Designing an antibody Fv against a Nitrospinota Rieske domain-containing protein

Target sequence: MSIIKISELADAPGEGQGRKIHFEHPFTYYRYDIALFKAGDKYYAITDACKHCGGSLGRGRLEGLLAYCSAEDHPWNIKTGVYKFDRTRVLPTYNVSAEPDGLYINI

Starting Fv, numbered sequentially along each chain: VH: QVQLQQSGAELARPGASVKLSCKATGYNFTIFEIQWVKQRPGQGMEWIGAIRMGSGSTRYTQKFKGKATLTADKSSSTAFMQLRSLASEDSAVYYCARDENPDDVFSFYYWGQGTTLTVSS VL: QAVVTQESALTTSPGETVTLTCRSSTGALTEKSDVNWVQEKPDHLFTGLIGGLSKRLPGVPARFSGSLIGDKAALTITGAQTEDEAIYFCALLHDPVTVFGGGTKLTVL

Co-folded model of the target and the binder:
Amino acid sequence: MSIIKISELADAPGEGQGRKIHFEHPFTYYRYDIALFKAGDKYYAITDACKHCGGSLGRGRLEGLLAYCSAEDHPWNIKTGVYKFDRTRVLPTYNVSAEPDGLYINI
Amino acid sequence: QVQLQQSGAELARPGASVKLSCKATGYNFTIFEIQWVKQRPGQGMEWIGAIRMGSGSTRYTQKFKGKATLTADKSSSTAFMQLRSLASEDSAVYYCARDENPDDVFSFYYWGQGTTLTVSS
Amino acid sequence: QAVVTQESALTTSPGETVTLTCRSSTGALTEKSDVNWVQEKPDHLFTGLIGGLSKRLPGVPARFSGSLIGDKAALTITGAQTEDEAIYFCALLHDPVTVFGGGTKLTVL
Repeated sequence: MSIIKISELADAPGEGQGRKIHFEHPFTYYRYDIALFKAGDKYYAITDACKHCGGSLGRGRLEGLLAYCSAEDHPWNIKTGVYKFDRTRVLPTYNVSAEPDGLYINI
Repeated sequence: QVQLQQSGAELARPGASVKLSCKATGYNFTIFEIQWVKQRPGQGMEWIGAIRMGSGSTRYTQKFKGKATLTADKSSSTAFMQLRSLASEDSAVYYCARDENPDDVFSFYYWGQGTTLTVSS
Repeated sequence: QAVVTQESALTTSPGETVTLTCRSSTGALTEKSDVNWVQEKPDHLFTGLIGGLSKRLPGVPARFSGSLIGDKAALTITGAQTEDEAIYFCALLHDPVTVFGGGTKLTVL
């Protein structure tokens, strides 16, 4: 597990907004697509690709804690990673910390 | 408070179509899925399908594909189910239902009062 | 396609503890299984009791609890009341479909 800066504060999503972030892990070289959201004065990070259809969560819409994927509107809870209508379906989530110089995830 | 108000009883002839409604009040209509369930006397419950109110996306049990069509009207906060090619086995009580809380696990928490459909020759 | 199986009928007495079960034909249920419990009283009065296997819904009396027992979902009524006489359905949410069990008629004598 590494702590990685994924966004400047100026580029962070606003309340009720999301964005897709692509990066390569500096140690493992694994490539990640992460959806980053702001809701209720907290930041949430979740795997960007919808497990049902491959649509983007970060490019979709956010209603409360439900991110709807951009392709087929599948709702995923950004806090728990759980698909709304079948809790056996889960996407990885990541803890986000806000620092004076940006947003960091533990991945 | 959250309410699901269903349309009144229907009497139809074999071969006809009917459109049942489920009007939602007391919440933000677009963030929920409306579930539709059929209950015949002595037959228990059959899940027909669901519609995502915001997008109009639908899911159906295979048995009801071609029989039922689910739609939504955001401006009136109303979900609809059309049943085609009616037969005696379509006589039942039909319910709409909704989740308790969008940010939590799904539940069949809120129920409409049911619409009785009678198909008779 | 899943078949969800429940006891057809159970009888209990006021004050007794009774457990209703719900089994899936497609395999063992787990702590992550998405199981709902719904109560039907006379004249088609439906009340949601449990979501997400074990979450008691708002307004539901504390005597109702949902759990996993072995490979089955369970609804336990601790200290059954006469007004608990009803039909109880479990529903397994397994996208893209949901499947209801046949229902358990609970008699409280």

All structures here are computed, as is every verdict on whether a mutation strengthens, weakens or maintains binding; nothing is measured.

Problem: How does the starting design respond to VH F106P in CDR-H3 plus VL L53M in CDR-L2?

Solution: The pair is predicted to stabilize the complex, and this mutant becomes the running best. Proline packs against target F85 as phenylalanine did, while VL 53 only grazes target R87 before and after. Among other shifts, VH S57 gains a hydrogen bond to target D73, and VH I31 and N101 lose backbone hydrogen bonds. Proline may stiffen the loop usefully, but neither mutation can be credited alone.

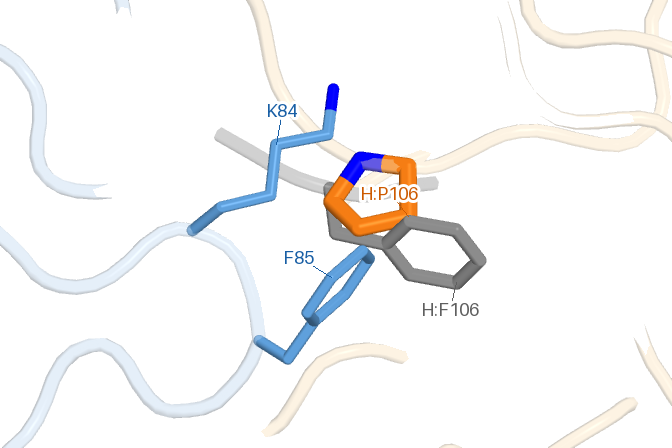
VH F106P beside target K84 and F85, with the old side chain gray, the new one orange and target residues blue. Only one of the repeated predictions is pictured each time, with dashes for its possible hydrogen bonds; a bond that most other predictions lack is treated as absent in the text.

Problem: What follows from VL S33Y in CDR-L1 together with VL D95Y in CDR-L3?

Solution: Predicted affinity is far lower, so both are dropped. In the running best, VL S33 forms a backbone hydrogen bond to target R87, and VL D95 rests against target F85. The mutant cannot be placed reliably, perhaps because the added rings crowd this target loop.

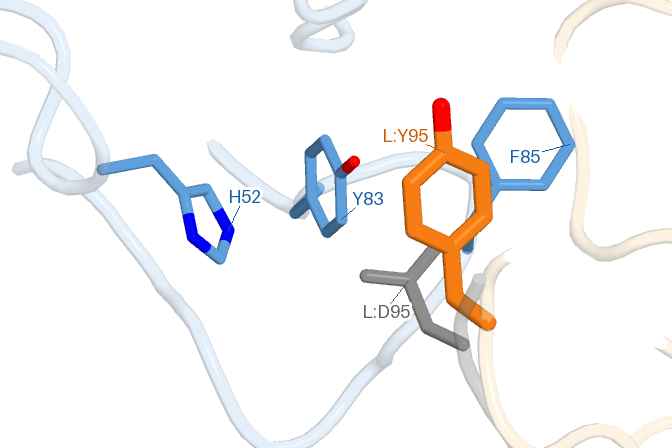
VL D95Y near target H52, Y83 and F85.

Problem: How does VH R59K in CDR-H2 fare?

Solution: It is predicted to destabilize the complex greatly and is discarded. The arginine only brushes target F85, and the lysine mutant has no dependable pose. So light a contact does not explain the loss, but keeping the positive charge is apparently not enough.

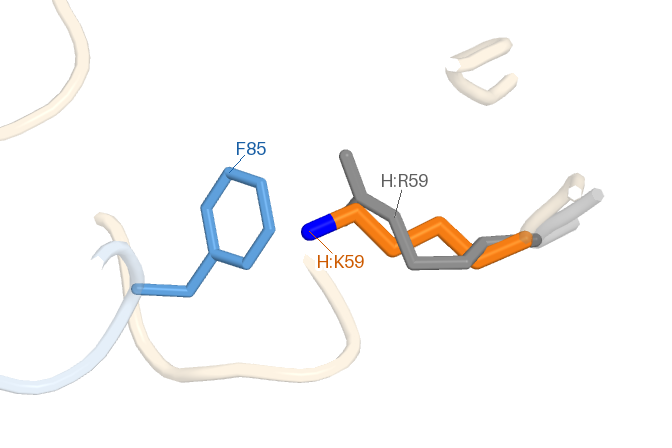
VH R59K near target F85.

Problem: What does VH E33S do in CDR-H1?

Solution: Predicted affinity falls sharply, and glutamate stays. Its side chain lies against target F85, whereas the serine mutant's binding mode is uncertain. Serine lacks both the reach and the charge of glutamate, and either could matter.

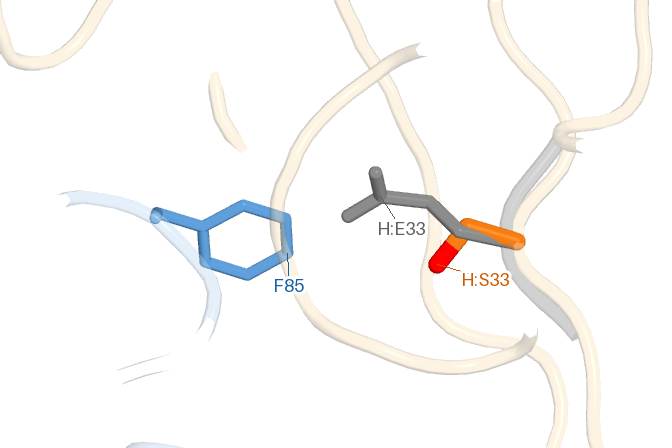
VH E33S overlaid on the earlier pose, with target F85.

Problem: How does VH D103M in CDR-H3 compare with the running best?

Solution: Its predicted affinity is much lower, so it is set aside. The aspartate nestles against target G64 and L65 and hydrogen-bonds to the L65 backbone. Methionine gives no trustworthy pose, plausibly because a longer, nonpolar side chain is a poor partner for exposed backbone.

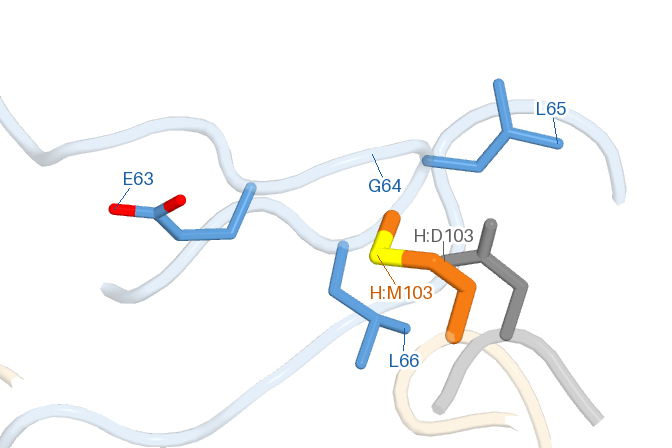
VH D103M overlaid on the earlier pose, with target E63, G64, L65 and L66.

Problem: What is the effect of VH E33V in CDR-H1?

Solution: Strong destabilization is predicted, and glutamate again stays. Hydrophobic valine might seem suited to replace its contact with target F85, yet no clear pose emerges. Serine and valine are both short and neutral, which suggests a need for length or charge.

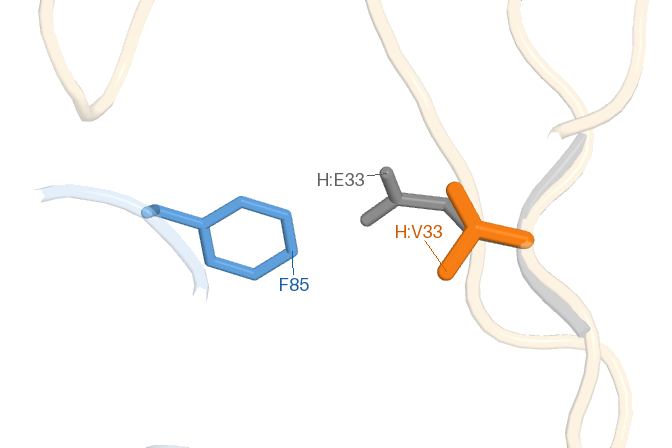
VH E33V overlaid on the earlier pose, with target F85.

Problem: What happens with VH R52K in CDR-H2 plus VL G52L in CDR-L2?

Solution: The pair is predicted to destabilize the complex severely and is not kept. VH R52 lies against target Y68, and VL G52 makes a backbone hydrogen bond to target R87; the mutant's placement is unresolved. Lysine lacks the flat guanidinium that suits an aromatic ring, and leucine adds bulk where there was none, so either may be responsible.

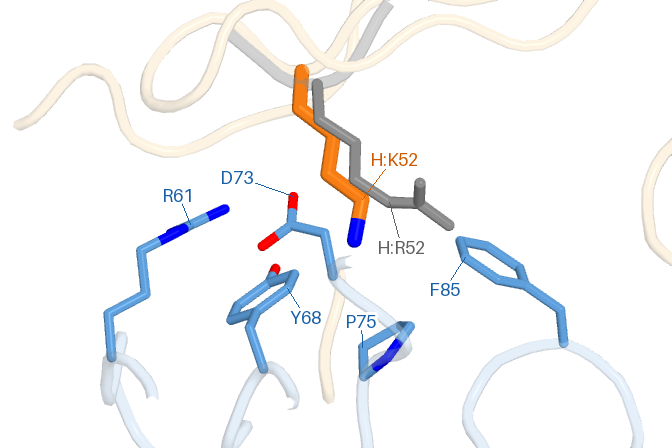
VH R52K overlaid on the earlier pose, with target R61, Y68, D73, P75 and F85.

Problem: How do VH P106D in CDR-H3 and VL D34E in CDR-L1 perform together?

Solution: Predicted affinity is far lower, and both are abandoned. VH P106 packs against target F85, while VL D34 touches target R87 and forms a salt bridge with it. No reliable pose remains. A charge beside the phenyl ring may be costly, or the longer acid may fit poorly.

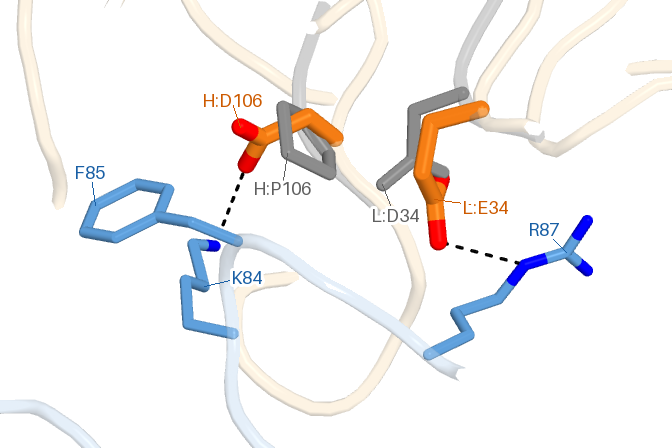
VL D34E and VH P106D with target K84, F85 and R87.

Problem: What does VL D95Y do on its own?

Solution: It is predicted to destabilize the complex and is dropped. The aspartate sits against target F85, but the tyrosine mutant cannot be positioned with confidence. A compact acid seems to suit this spot better than a large ring.

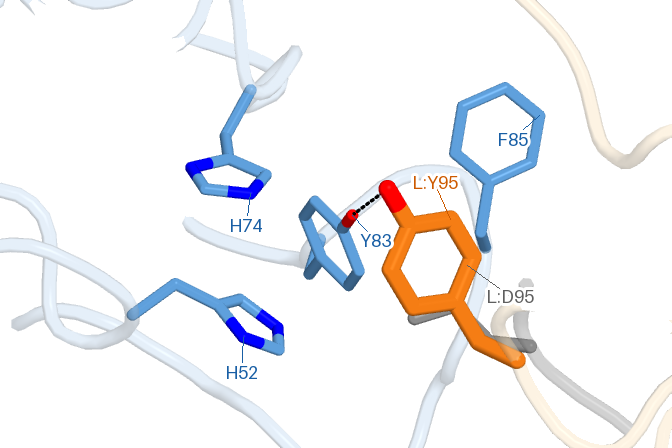
VL D95Y near target H52, H74, Y83 and F85.

Problem: What comes of VL K32L in CDR-L1?

Solution: Predicted affinity is higher, making this mutant the running best. Leucine retains lysine's backbone hydrogen bond to target R87 and its packing on target T88, but no longer packs against R87. VL D95 also gains a hydrogen bond to target Y83. Removing a positive charge next to an arginine may relieve repulsion while leaving a nonpolar surface for the threonine.

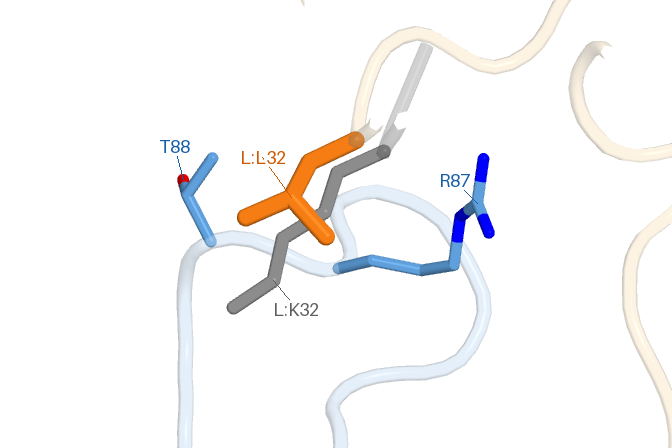
VL K32L beside target R87 and T88.

Problem: How does VL S33Y behave alone?

Solution: A large drop in affinity is predicted, so serine stays. Serine hydrogen-bonds to target R87 through its backbone, and the tyrosine mutant has no settled pose. The ring may keep the loop from approaching closely enough.

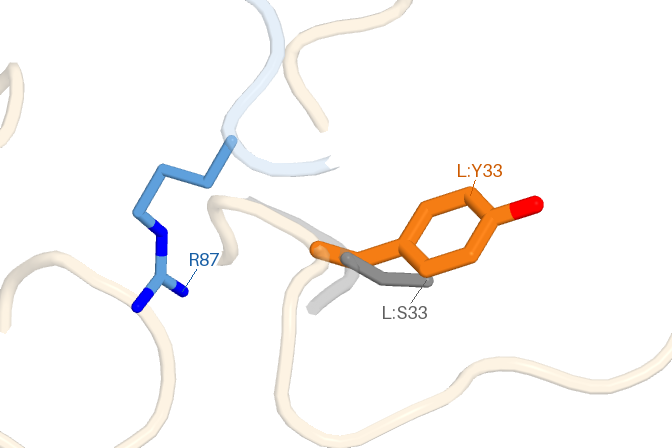
VL S33Y near target R87.

Problem: What about VL S33V at the same position?

Solution: This mutation is predicted to destabilize the complex, though less than tyrosine, and is not retained. The backbone hydrogen bond to target R87 survives, and VH R52 gains one to the target D73 backbone. These contacts do not explain the decline; the loop may prefer serine's small size or its hydroxyl.

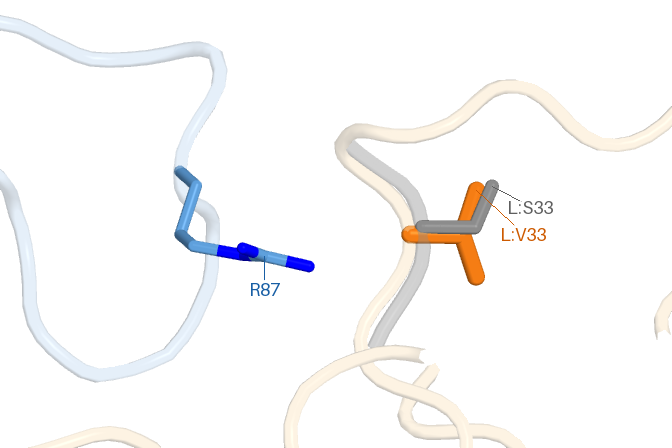
VL S33V near target R87.

Problem: What results from VH R59N in CDR-H2 with VL G52L in CDR-L2?

Solution: Predicted affinity is much lower, and neither is kept. In the running best, VH R59 packs against target F85 and VL G52 bonds to target R87 through its backbone. The mutant lacks a credible pose. Asparagine may be too short, but both mutants carrying VL G52L fare poorly, so the cause is ambiguous.

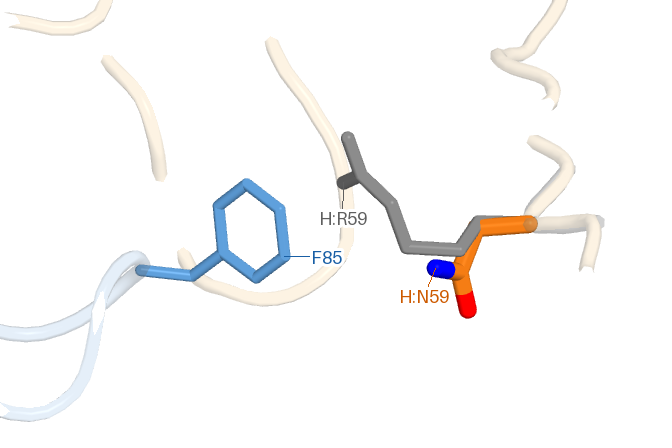
VH R59N overlaid on the earlier pose, with target F85.

Problem: How does the Fv respond to VL S33A in CDR-L1 plus VL L93E in CDR-L3?

Solution: The pair is predicted to destabilize the complex greatly and is discarded. VL S33 supplies a backbone hydrogen bond to target R87 and VL L93 a nonpolar contact with target F85, but the mutant's pose is uncertain. Burying an acid against the ring could be costly, as could losing the serine hydroxyl.

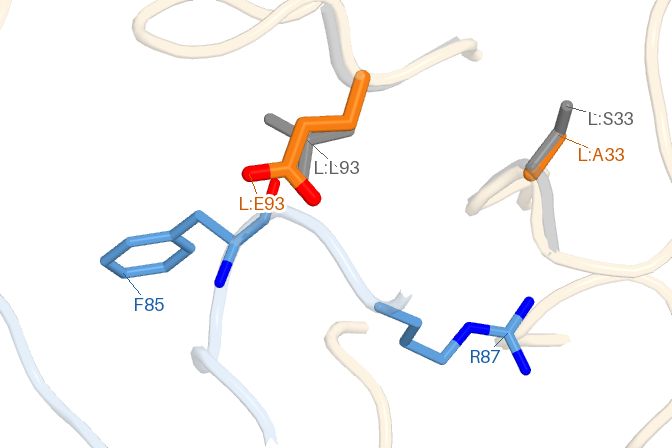
VL L93E and S33A overlaid on the earlier pose, with target F85 and R87.

Problem: What does VH D99E do in CDR-H3?

Solution: It is predicted to stabilize the complex, and the mutant becomes the running best. Both acids form a salt bridge with target K84, and the extra methylene may let glutamate reach it more comfortably. The contacts alone do not explain the gain: VH E33 stops packing on target F85, VH S55 loses its hydrogen bond to target D73, and VL D34 loses its salt bridge with target R87.

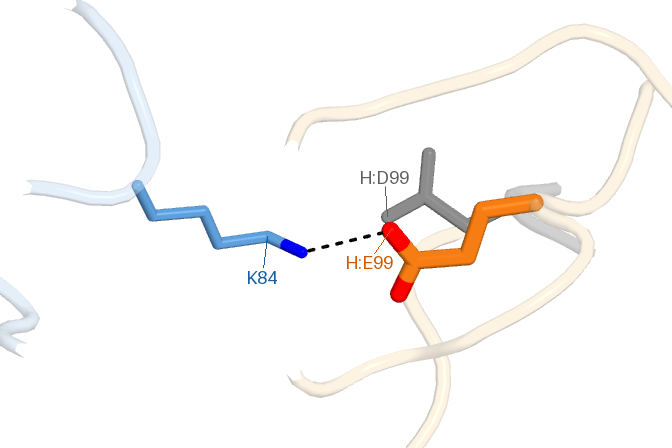
VH D99E beside target K84.

Problem: How does VL D95V in CDR-L3 fare?

Solution: Predicted affinity is lower, so aspartate stays. It packs against target Y83 and F85, whereas valine touches only F85. The salt bridge from VL D34 to target R87 returns, but VH S57 loses its hydrogen bond to target D73. Together with the tyrosine result, this suggests that a small acid fits best here.

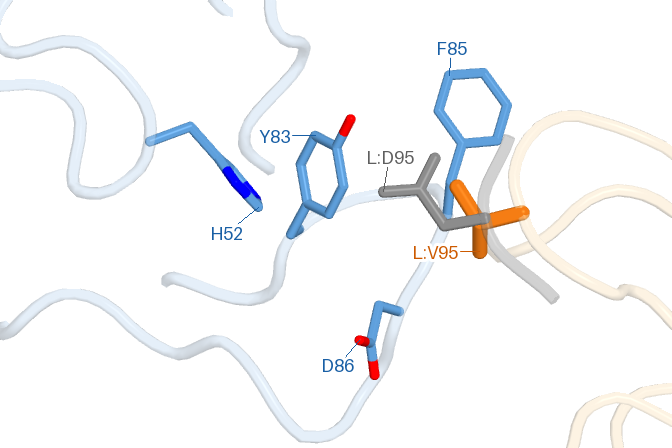
VL D95V near target H52, Y83, F85 and D86.

The overall best design carries VH D99E and F106P with VL K32L and L53M. Its predicted affinity is far higher than that of the starting design, and its interface is modelled with moderate confidence.

Final sequence: VH: QVQLQQSGAELARPGASVKLSCKATGYNFTIFEIQWVKQRPGQGMEWIGAIRMGSGSTRYTQKFKGKATLTADKSSSTAFMQLRSLASEDSAVYYCAREENPDDVPSFYYWGQGTTLTVSS VL: QAVVTQESALTTSPGETVTLTCRSSTGALTELSDVNWVQEKPDHLFTGLIGGMSKRLPGVPARFSGSLIGDKAALTITGAQTEDEAIYFCALLHDPVTVFGGGTKLTVL

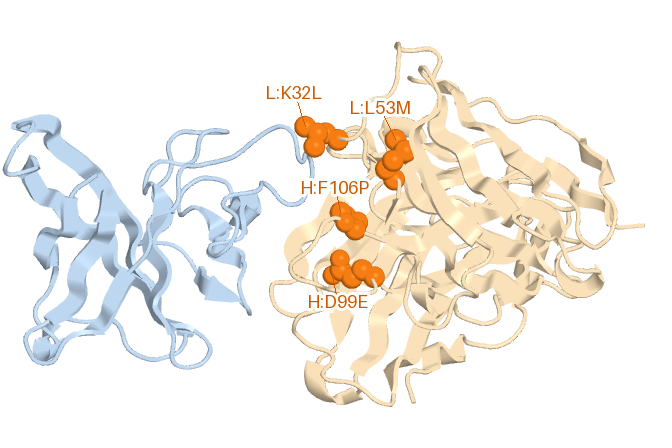
The final complex, with the target pale blue, the Fv pale orange and side chains that differ from the start as orange spheres.

The predictions favor a binder centered on the target loop from Y83 to T88. For target K84, they favor a salt bridge from VH 99, preferably glutamate, backed by backbone hydrogen bonds from VH P102 and D104. Around target F85, they favor nonpolar VH P106 and VL L93, arginine at VH 59, and aspartate at VL 95, which also meets target Y83. Target R87 is held by backbone hydrogen bonds from VL 32, 33 and 52, where the favored residues are leucine, serine and glycine.

Outside that loop, the models retain VH R52 against target Y68, VH S57 bonded to target D73, and aspartate at VH 103 for the target L65 backbone. They argue against larger side chains at VL 33, tyrosine or valine at VL 95, short neutral residues at VH 33, lysine at VH 59 and methionine at VH 103. New acids beside target F85 and bulk at VL 52 also look unfavorable, although that evidence comes only from paired mutations.